Interviewer: The target is a pentatricopeptide repeat-containing protein from Mesangiospermae.

Target sequence: MELQGFKPDRVAFIAVLTACRHGGLVREGMELFGQMKKSYGVDPEIDHYHCMVDLLARCGHHKEAEKMIAIMPFPPNALIWRSFLEGCRRHKTTEYQALGLTQLTNN

Starting minibinder: PSLLERVQRARSDREVFALGLRFVGNFVRGINTDRREARELRDALRRRGTTRALQLARILAREIERAQ

Computed backbone of the complex, before any changes:
């Protein structure tokens, strides 16, 4: 809000990341996400990570989506795994990394 | 003043980015559906020419096309 000295808030970030997801704008989304904490002091939350995983997986960036899941500072929820797996199916990924990743989350 | 007017008056690139991000968020959420205002903001961001402003302009341009 304008009353907060021009600092972007979490709601603005998730909305714009969602726009990146709609448009398949991987580079822009990754840059925006990386700037949240480092440039603007906004810690990404689970919804921001989910949006990034969905974007990356939908656009065929399977390894980057895996890395996003691996670095998040909390356990991934089912929505994140569903988005990851759905993206892999859509891009006809032949790798069995989805099975291995599932094993990592089901311990 | 509107978010567009505030972006046009803004003196710093950080201010332009924060206000622009809020505008794009409102447009994506359907709070602001005015496509002419969105095109004006896109063009203002392009005139600024900074890396961050151009990133927002590309995102906004895509959302304007989706809104049609």
């Amino acid at each position: 809000m304008e009353l907060q000295g021009f600092k972007p808030d979490r709601v603005a970030f998730i909305a714009v990341l969602t726009a990146c997801r709609h448009g398949g704008l991987v580079r822009e989304g990754m840059e925006l996400f990386g700037q949240m904490k480092k440039s603007y002091g906004v810690d990404p939350e689970i919804d921001h990570y989910h949006c990034m995983v969905d974007l990356l997986a939908r656009c065929g960036h399977h390894k980057e989506a895996e890395k996003m899941i691996a670095i998040m500072p909390f356990p991934p929820n089912a929505l994140i795994w569903r988005s990851f797996l759905e993206g892999c199916r859509r891009h006809k990924t032949t790798e069995y990394q989805a099975l291995g990743l599932t094993q990592l989350t089901n311990n | 003043p509107s978010l567009l007017e505030r972006v046009q008056r803004a003196r710093s690139d950080r201010e332009v980015f924060a206000l622009g991000l809020r505008f794009v968020g409102n447009f994506v959420r359907g709070i602001n559906t005015d496509r002419r205002e969105a095109r004006e903001l896109r063009d203002a961001l392009r005139r600024r020419g900074t890396t961050r402003a151009l990133q927002l302009a590309r995102i906004l341009a895509r959302e304007i096309e989706r809104a049609q």

Designer: All structures and outcomes here are computed predictions, not measurements.

Interviewer: The first trial changes the binder's E to W at position 15 and L to M at position 19. What happens?

Designer: The pair is predicted to be harmful. In the starting design, our parent, both helix 2 residues rest against the target's F6. The variant has no reliable placement, and neither substitution can be blamed individually.

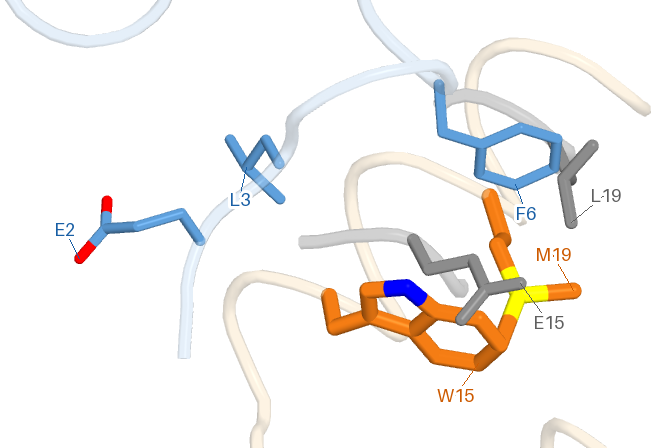
E to W at position 15 and L to M at position 19 near target F6, with old side chains gray, new ones orange and target residues blue. Throughout, dashed lines are the polar contacts of just the one model drawn; the text goes by what most predictions agree on, which may be fewer bonds.

Interviewer: What about R to F at position 29?

Designer: By the model, that is less likely to bind. R29 in helix 2 lies against the target's A15. The model cannot dock the variant with confidence; perhaps a rigid ring fits worse than a flexible chain.

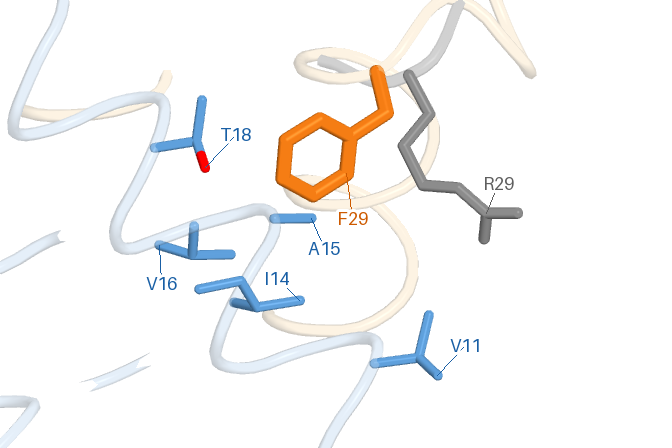
R to F at position 29, overlaid on the parent's pose near target V11 and A15.

Interviewer: And R to L at position 29?

Designer: It is predicted to be very harmful, again leaving the pose uncertain. With both hydrophobic replacements losing, I infer that arginine's reach or charge matters beyond its contact with the target's A15.

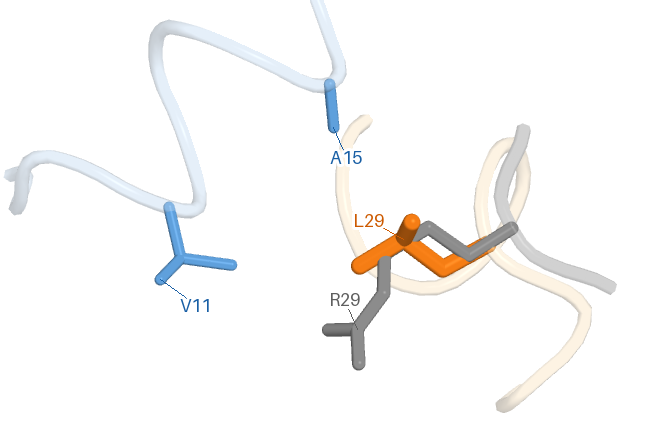
R to L at position 29, beside target V11 and A15.

Interviewer: How about R to F at position 6 with R to T at position 66?

Designer: Binding becomes much less likely, by the model. R6 in helix 1 only grazes the target's F6, while R66 in helix 4 leans on its H22. Threonine may be too short for that, but the pose is uncertain and the effects are inseparable.

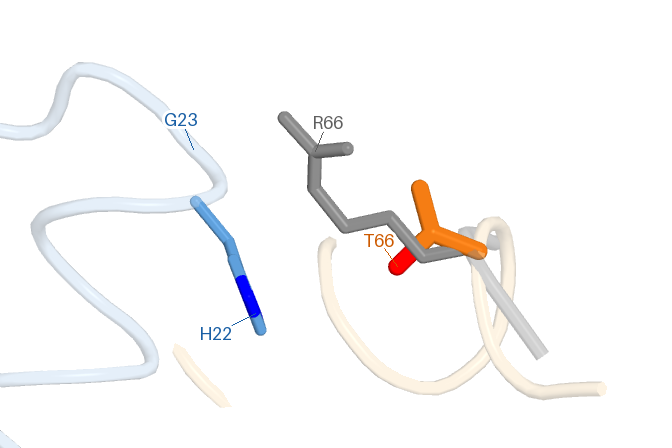
R to T at position 66, overlaid on the parent's pose near target H22 and G23.

Interviewer: Next come R to F at position 58 and E to I at position 63.

Designer: Together they are predicted to do serious harm. In the parent's helix 4, R58 forms a salt bridge with the target's E28, and E63 touches its A19. Both charges give way to hydrophobic groups and no dependable pose emerges, though either change could be responsible.

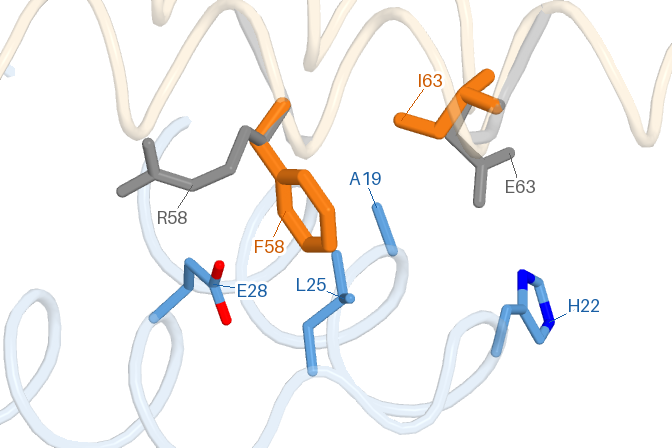
R to F at position 58 and E to I at position 63, overlaid on the parent's pose near target E28 and A19.

Interviewer: What does R to H at position 14 do?

Designer: The model finds it more likely to bind, so it becomes the parent. R14 in helix 2 hydrogen bonds to the backbone of the target's S39 and touches its Y40. The pose shifts, with H14 against both and a backbone hydrogen bond to Y40. The compact ring may let the helix settle better.

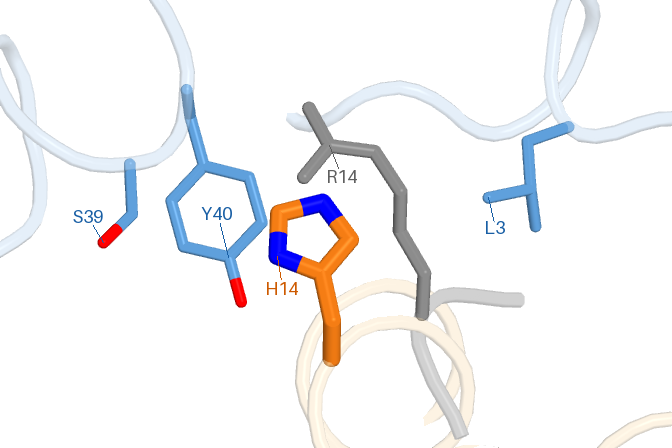
R to H at position 14, beside target S39 and Y40.

Interviewer: On that parent, what of F to L at position 17 with R to P at position 62?

Designer: This variant is far less likely to bind, by the model, and has no clear pose. F17 sits against the target's L32 and Y40, while R62 touches its L25 and hydrogen bonds to its G23 backbone. Leucine offers less surface and proline could disrupt helix 4; either might explain it.

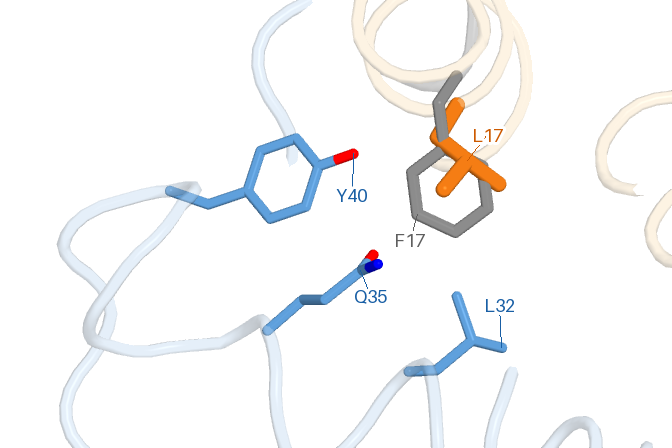
F to L at position 17, near target L32, Q35 and Y40.

Interviewer: And L to Y at position 21?

Designer: The prediction is that it does great harm. L21 in helix 2 nestles among the target's P8, F13, V16 and L32. The variant cannot be placed reliably, plausibly because this hydrophobic patch has no room for a larger ring with a polar tip.

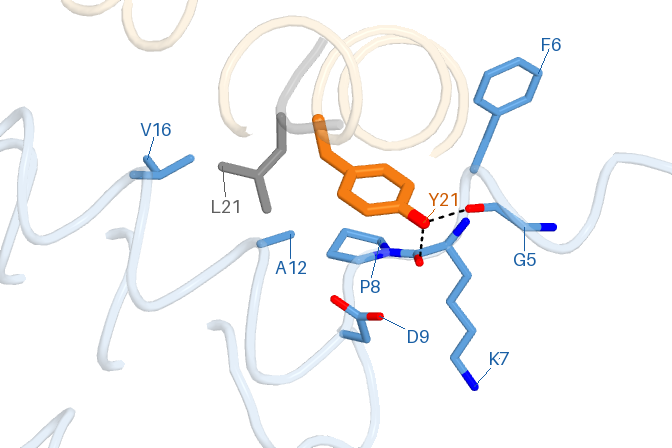
L to Y at position 21, near target P8, A12 and V16.

Interviewer: What about I to Q at position 59?

Designer: By the model, the chance of binding drops sharply. I59 in helix 4 meets the target's V16, C20, L25 and E28. Glutamine leaves the pose in doubt, probably because an amide is costly to bury on this largely nonpolar surface.

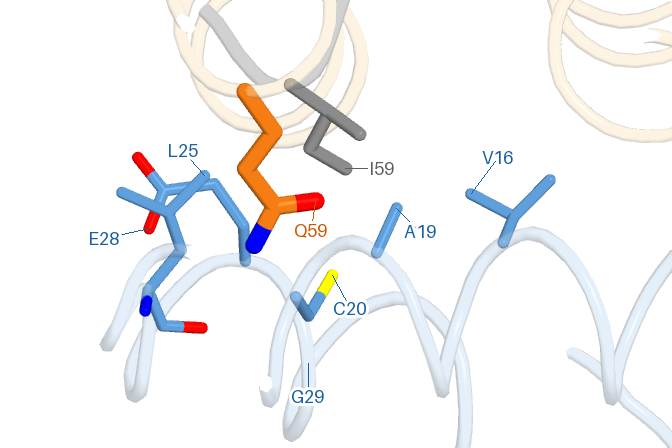
I to Q at position 59, overlaid on the parent's pose near target V16, C20, L25 and E28.

Interviewer: How does Q to S at position 55 fare?

Designer: It is predicted to be very helpful and is carried forward. Serine touches the target's E28 and E31, just as glutamine does. The gains lie elsewhere: binder F17 reaches target Q35, binder R52 reaches target E31, and binder R58 reaches target L25. A smaller residue may let helix 4 sit closer.

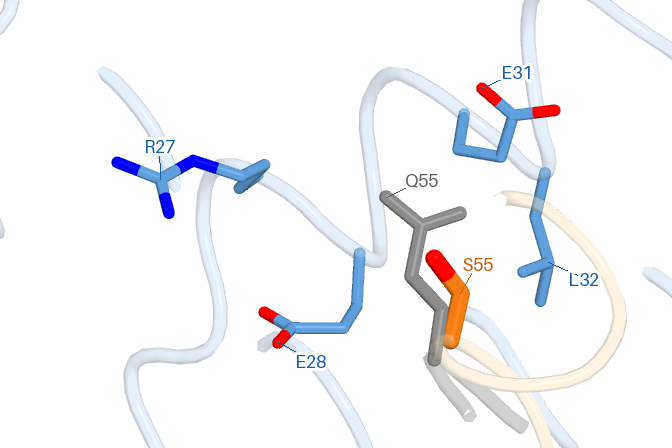
Q to S at position 55, beside target E28 and E31.

Interviewer: Then F to W at position 17, together with A to S at position 18?

Designer: The model makes this much less likely to bind. Both new residues hydrogen bond to the target's Y40, but position 17 loses target F13 and Q35, and position 18 loses target P8. The binder's H14 also loses its backbone hydrogen bond, and R52 and R58 give up their recent gains. The new bonds apparently cannot offset the lost packing.

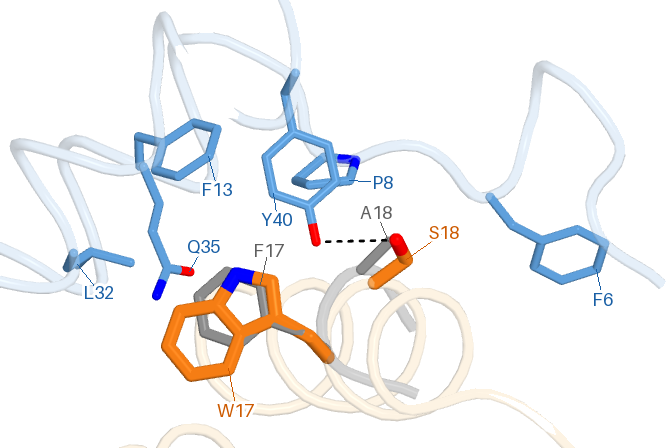
F to W at position 17 and A to S at position 18, near target P8, F13 and Y40.

Interviewer: What happens with R to Y at position 52?

Designer: It is predicted to be strongly harmful. R52 in helix 4 touches the target's E31 and hydrogen bonds to its Q35 and Y40. Tyrosine rests on E31 and Q35 without those bonds, and binder F17 loses Q35. Although binder S55 gains a hydrogen bond to E31, arginine's long donor side chain seems hard to replace.

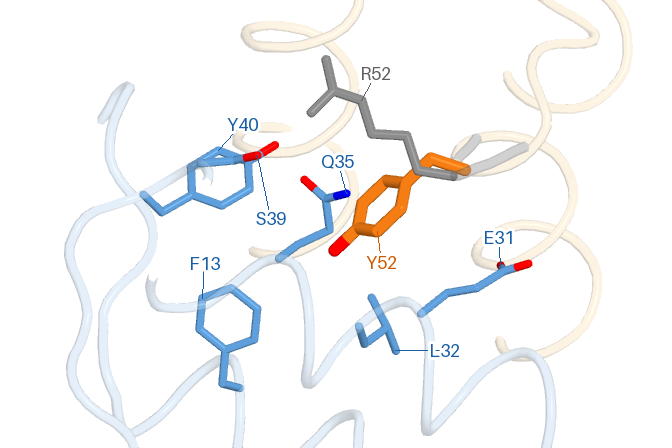
R to Y at position 52, near target E31, Q35 and Y40.

Interviewer: And S to T at position 55?

Designer: That is predicted to be harmless but no gain, so serine stays. Threonine keeps the target's E28 and E31, while binder R52 loses its packing on E31 and binder R58 loses target L25. Those contacts therefore may not explain serine's advantage over glutamine; small size is the common feature.

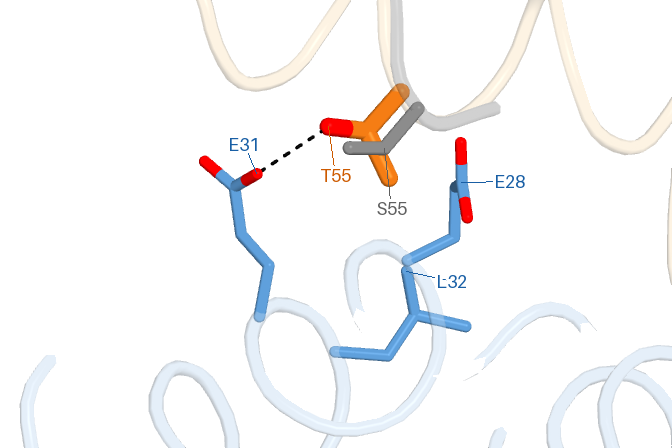
S to T at position 55, beside target E28 and E31.

Interviewer: What about R to Q at position 22 with G to A at position 25?

Designer: The pair is predicted to be helpful and gives us a new parent. In helix 2, R22 only brushes the target's K7, and G25 its A15 and V16. Now Q22 rests on target F6 and A25 on target A12, though binder L21 loses A12 and binder R29 loses target V11. Removing a positive charge near lysine could help, as could alanine's helix preference, but the credit cannot be divided.

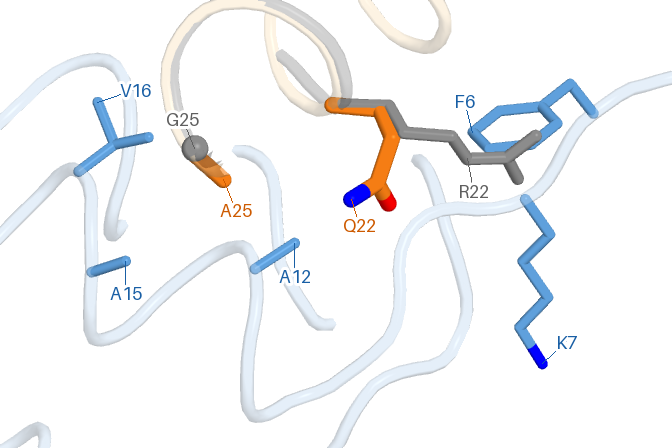
R to Q at position 22 and G to A at position 25, near target F6, K7 and A12.

Interviewer: Does R to H at position 9 matter?

Designer: By the model, binding is about as likely, and the parent stands. This helix 1 position has no consistent contact with the target either way.

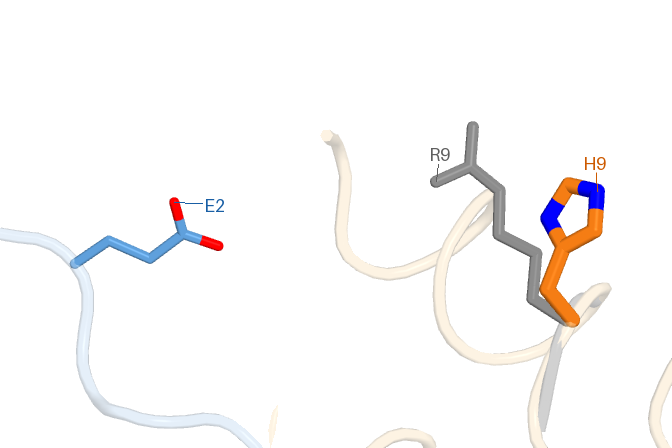
R to H at position 9, with target E2.

Interviewer: What about R to D at position 58?

Designer: It is predicted to be neutral and is not kept. R58 touches the target's L25 and forms a salt bridge with its E28. Aspartate pairs with target R27 instead, while sitting against the like-charged E28. Binder F17, V28 and S55 gain contacts, and binder R66 loses target H22. These changes may cancel out.

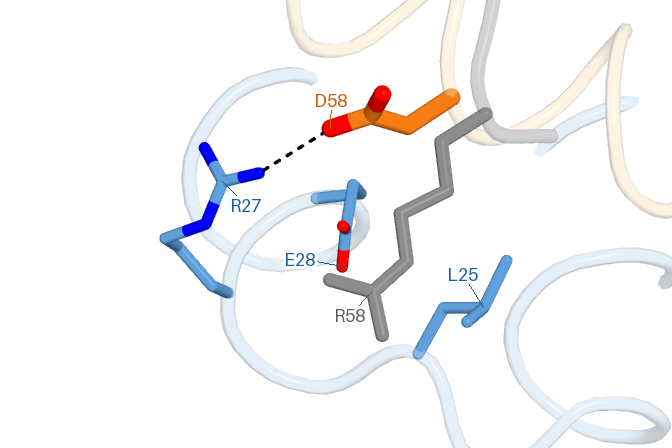
R to D at position 58, near target L25, R27 and E28.

Interviewer: And V to R at position 24?

Designer: The model judges it far less likely to bind. V24 in helix 2 sits against the target's V16. Arginine yields no trustworthy pose, presumably because a long, charged chain cannot fit that nonpolar contact.

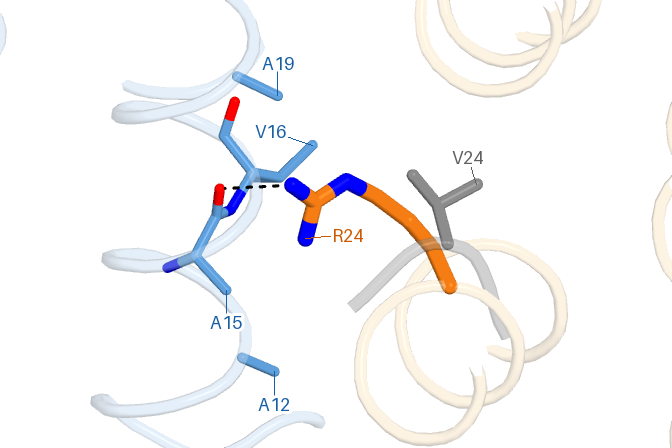
V to R at position 24, near target V16 and A19.

Interviewer: How about P to M at position 1 with R to H at position 58?

Designer: The pair is predicted to be harmless, without displacing the parent. Position 1, in a loop, has no stable target contact. H58 trades the salt bridge for a hydrogen bond to the target's E28 and loses its L25, while binder R52 loses packing on target Q35. That salt bridge again looks dispensable.

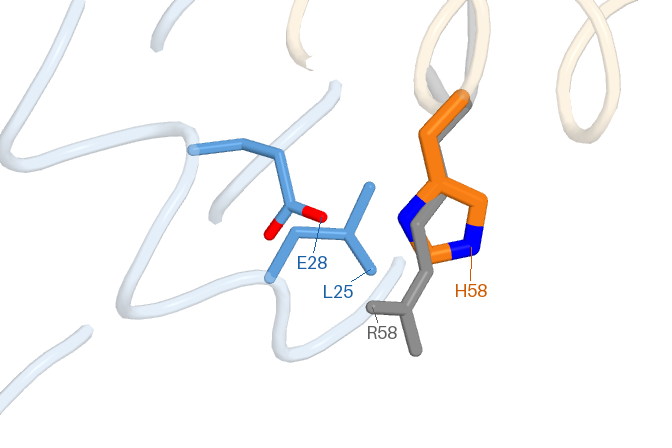
R to H at position 58, beside target L25 and E28.

Interviewer: And P to M at position 1 alone?

Designer: The predicted chance of binding is essentially unchanged, so proline stays. Neither residue engages the target consistently, which suggests histidine at position 58 is also neutral on its own.

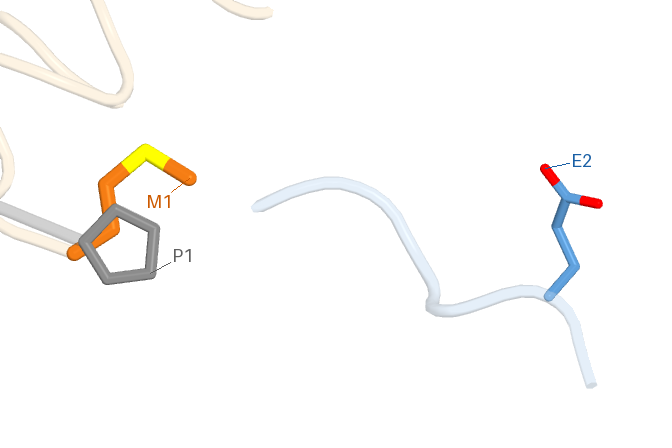
P to M at position 1, with target E2.

Interviewer: Which design comes out best overall?

Designer: The one carrying H14, Q22, A25 and S55. By the model, it is far more likely to bind than the start, and its interface is confidently placed.

Its sequence is: PSLLERVQRARSDHEVFALGLQFVANFVRGINTDRREARELRDALRRRGTTRALSLARILAREIERAQ

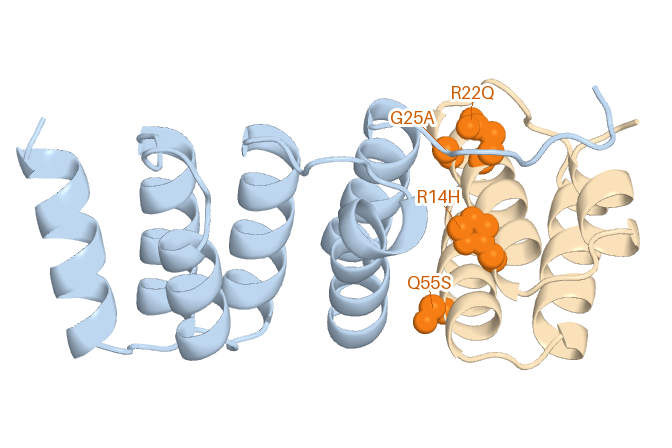
The final complex, with the target pale blue, the binder pale orange and the substituted side chains as orange spheres.

Interviewer: So what does this target want from a binder?

Designer: The predictions favor a hydrophobic center on helices 2 and 4: binder L21, V24 and I59 around the target's V16, with binder F17 against target L32 and Y40. At the edges, they favor histidine at binder position 14, arginine at 52 for hydrogen bonds to target Q35 and Y40, and a small serine or threonine at 55. Binder Q22 and A25 are favored as a pair, while positions 1, 9 and 58 tolerate some change. The predictions argue against bulky or polar replacements in the center, and against swapping binder R29 for a hydrophobic residue or R52 for tyrosine.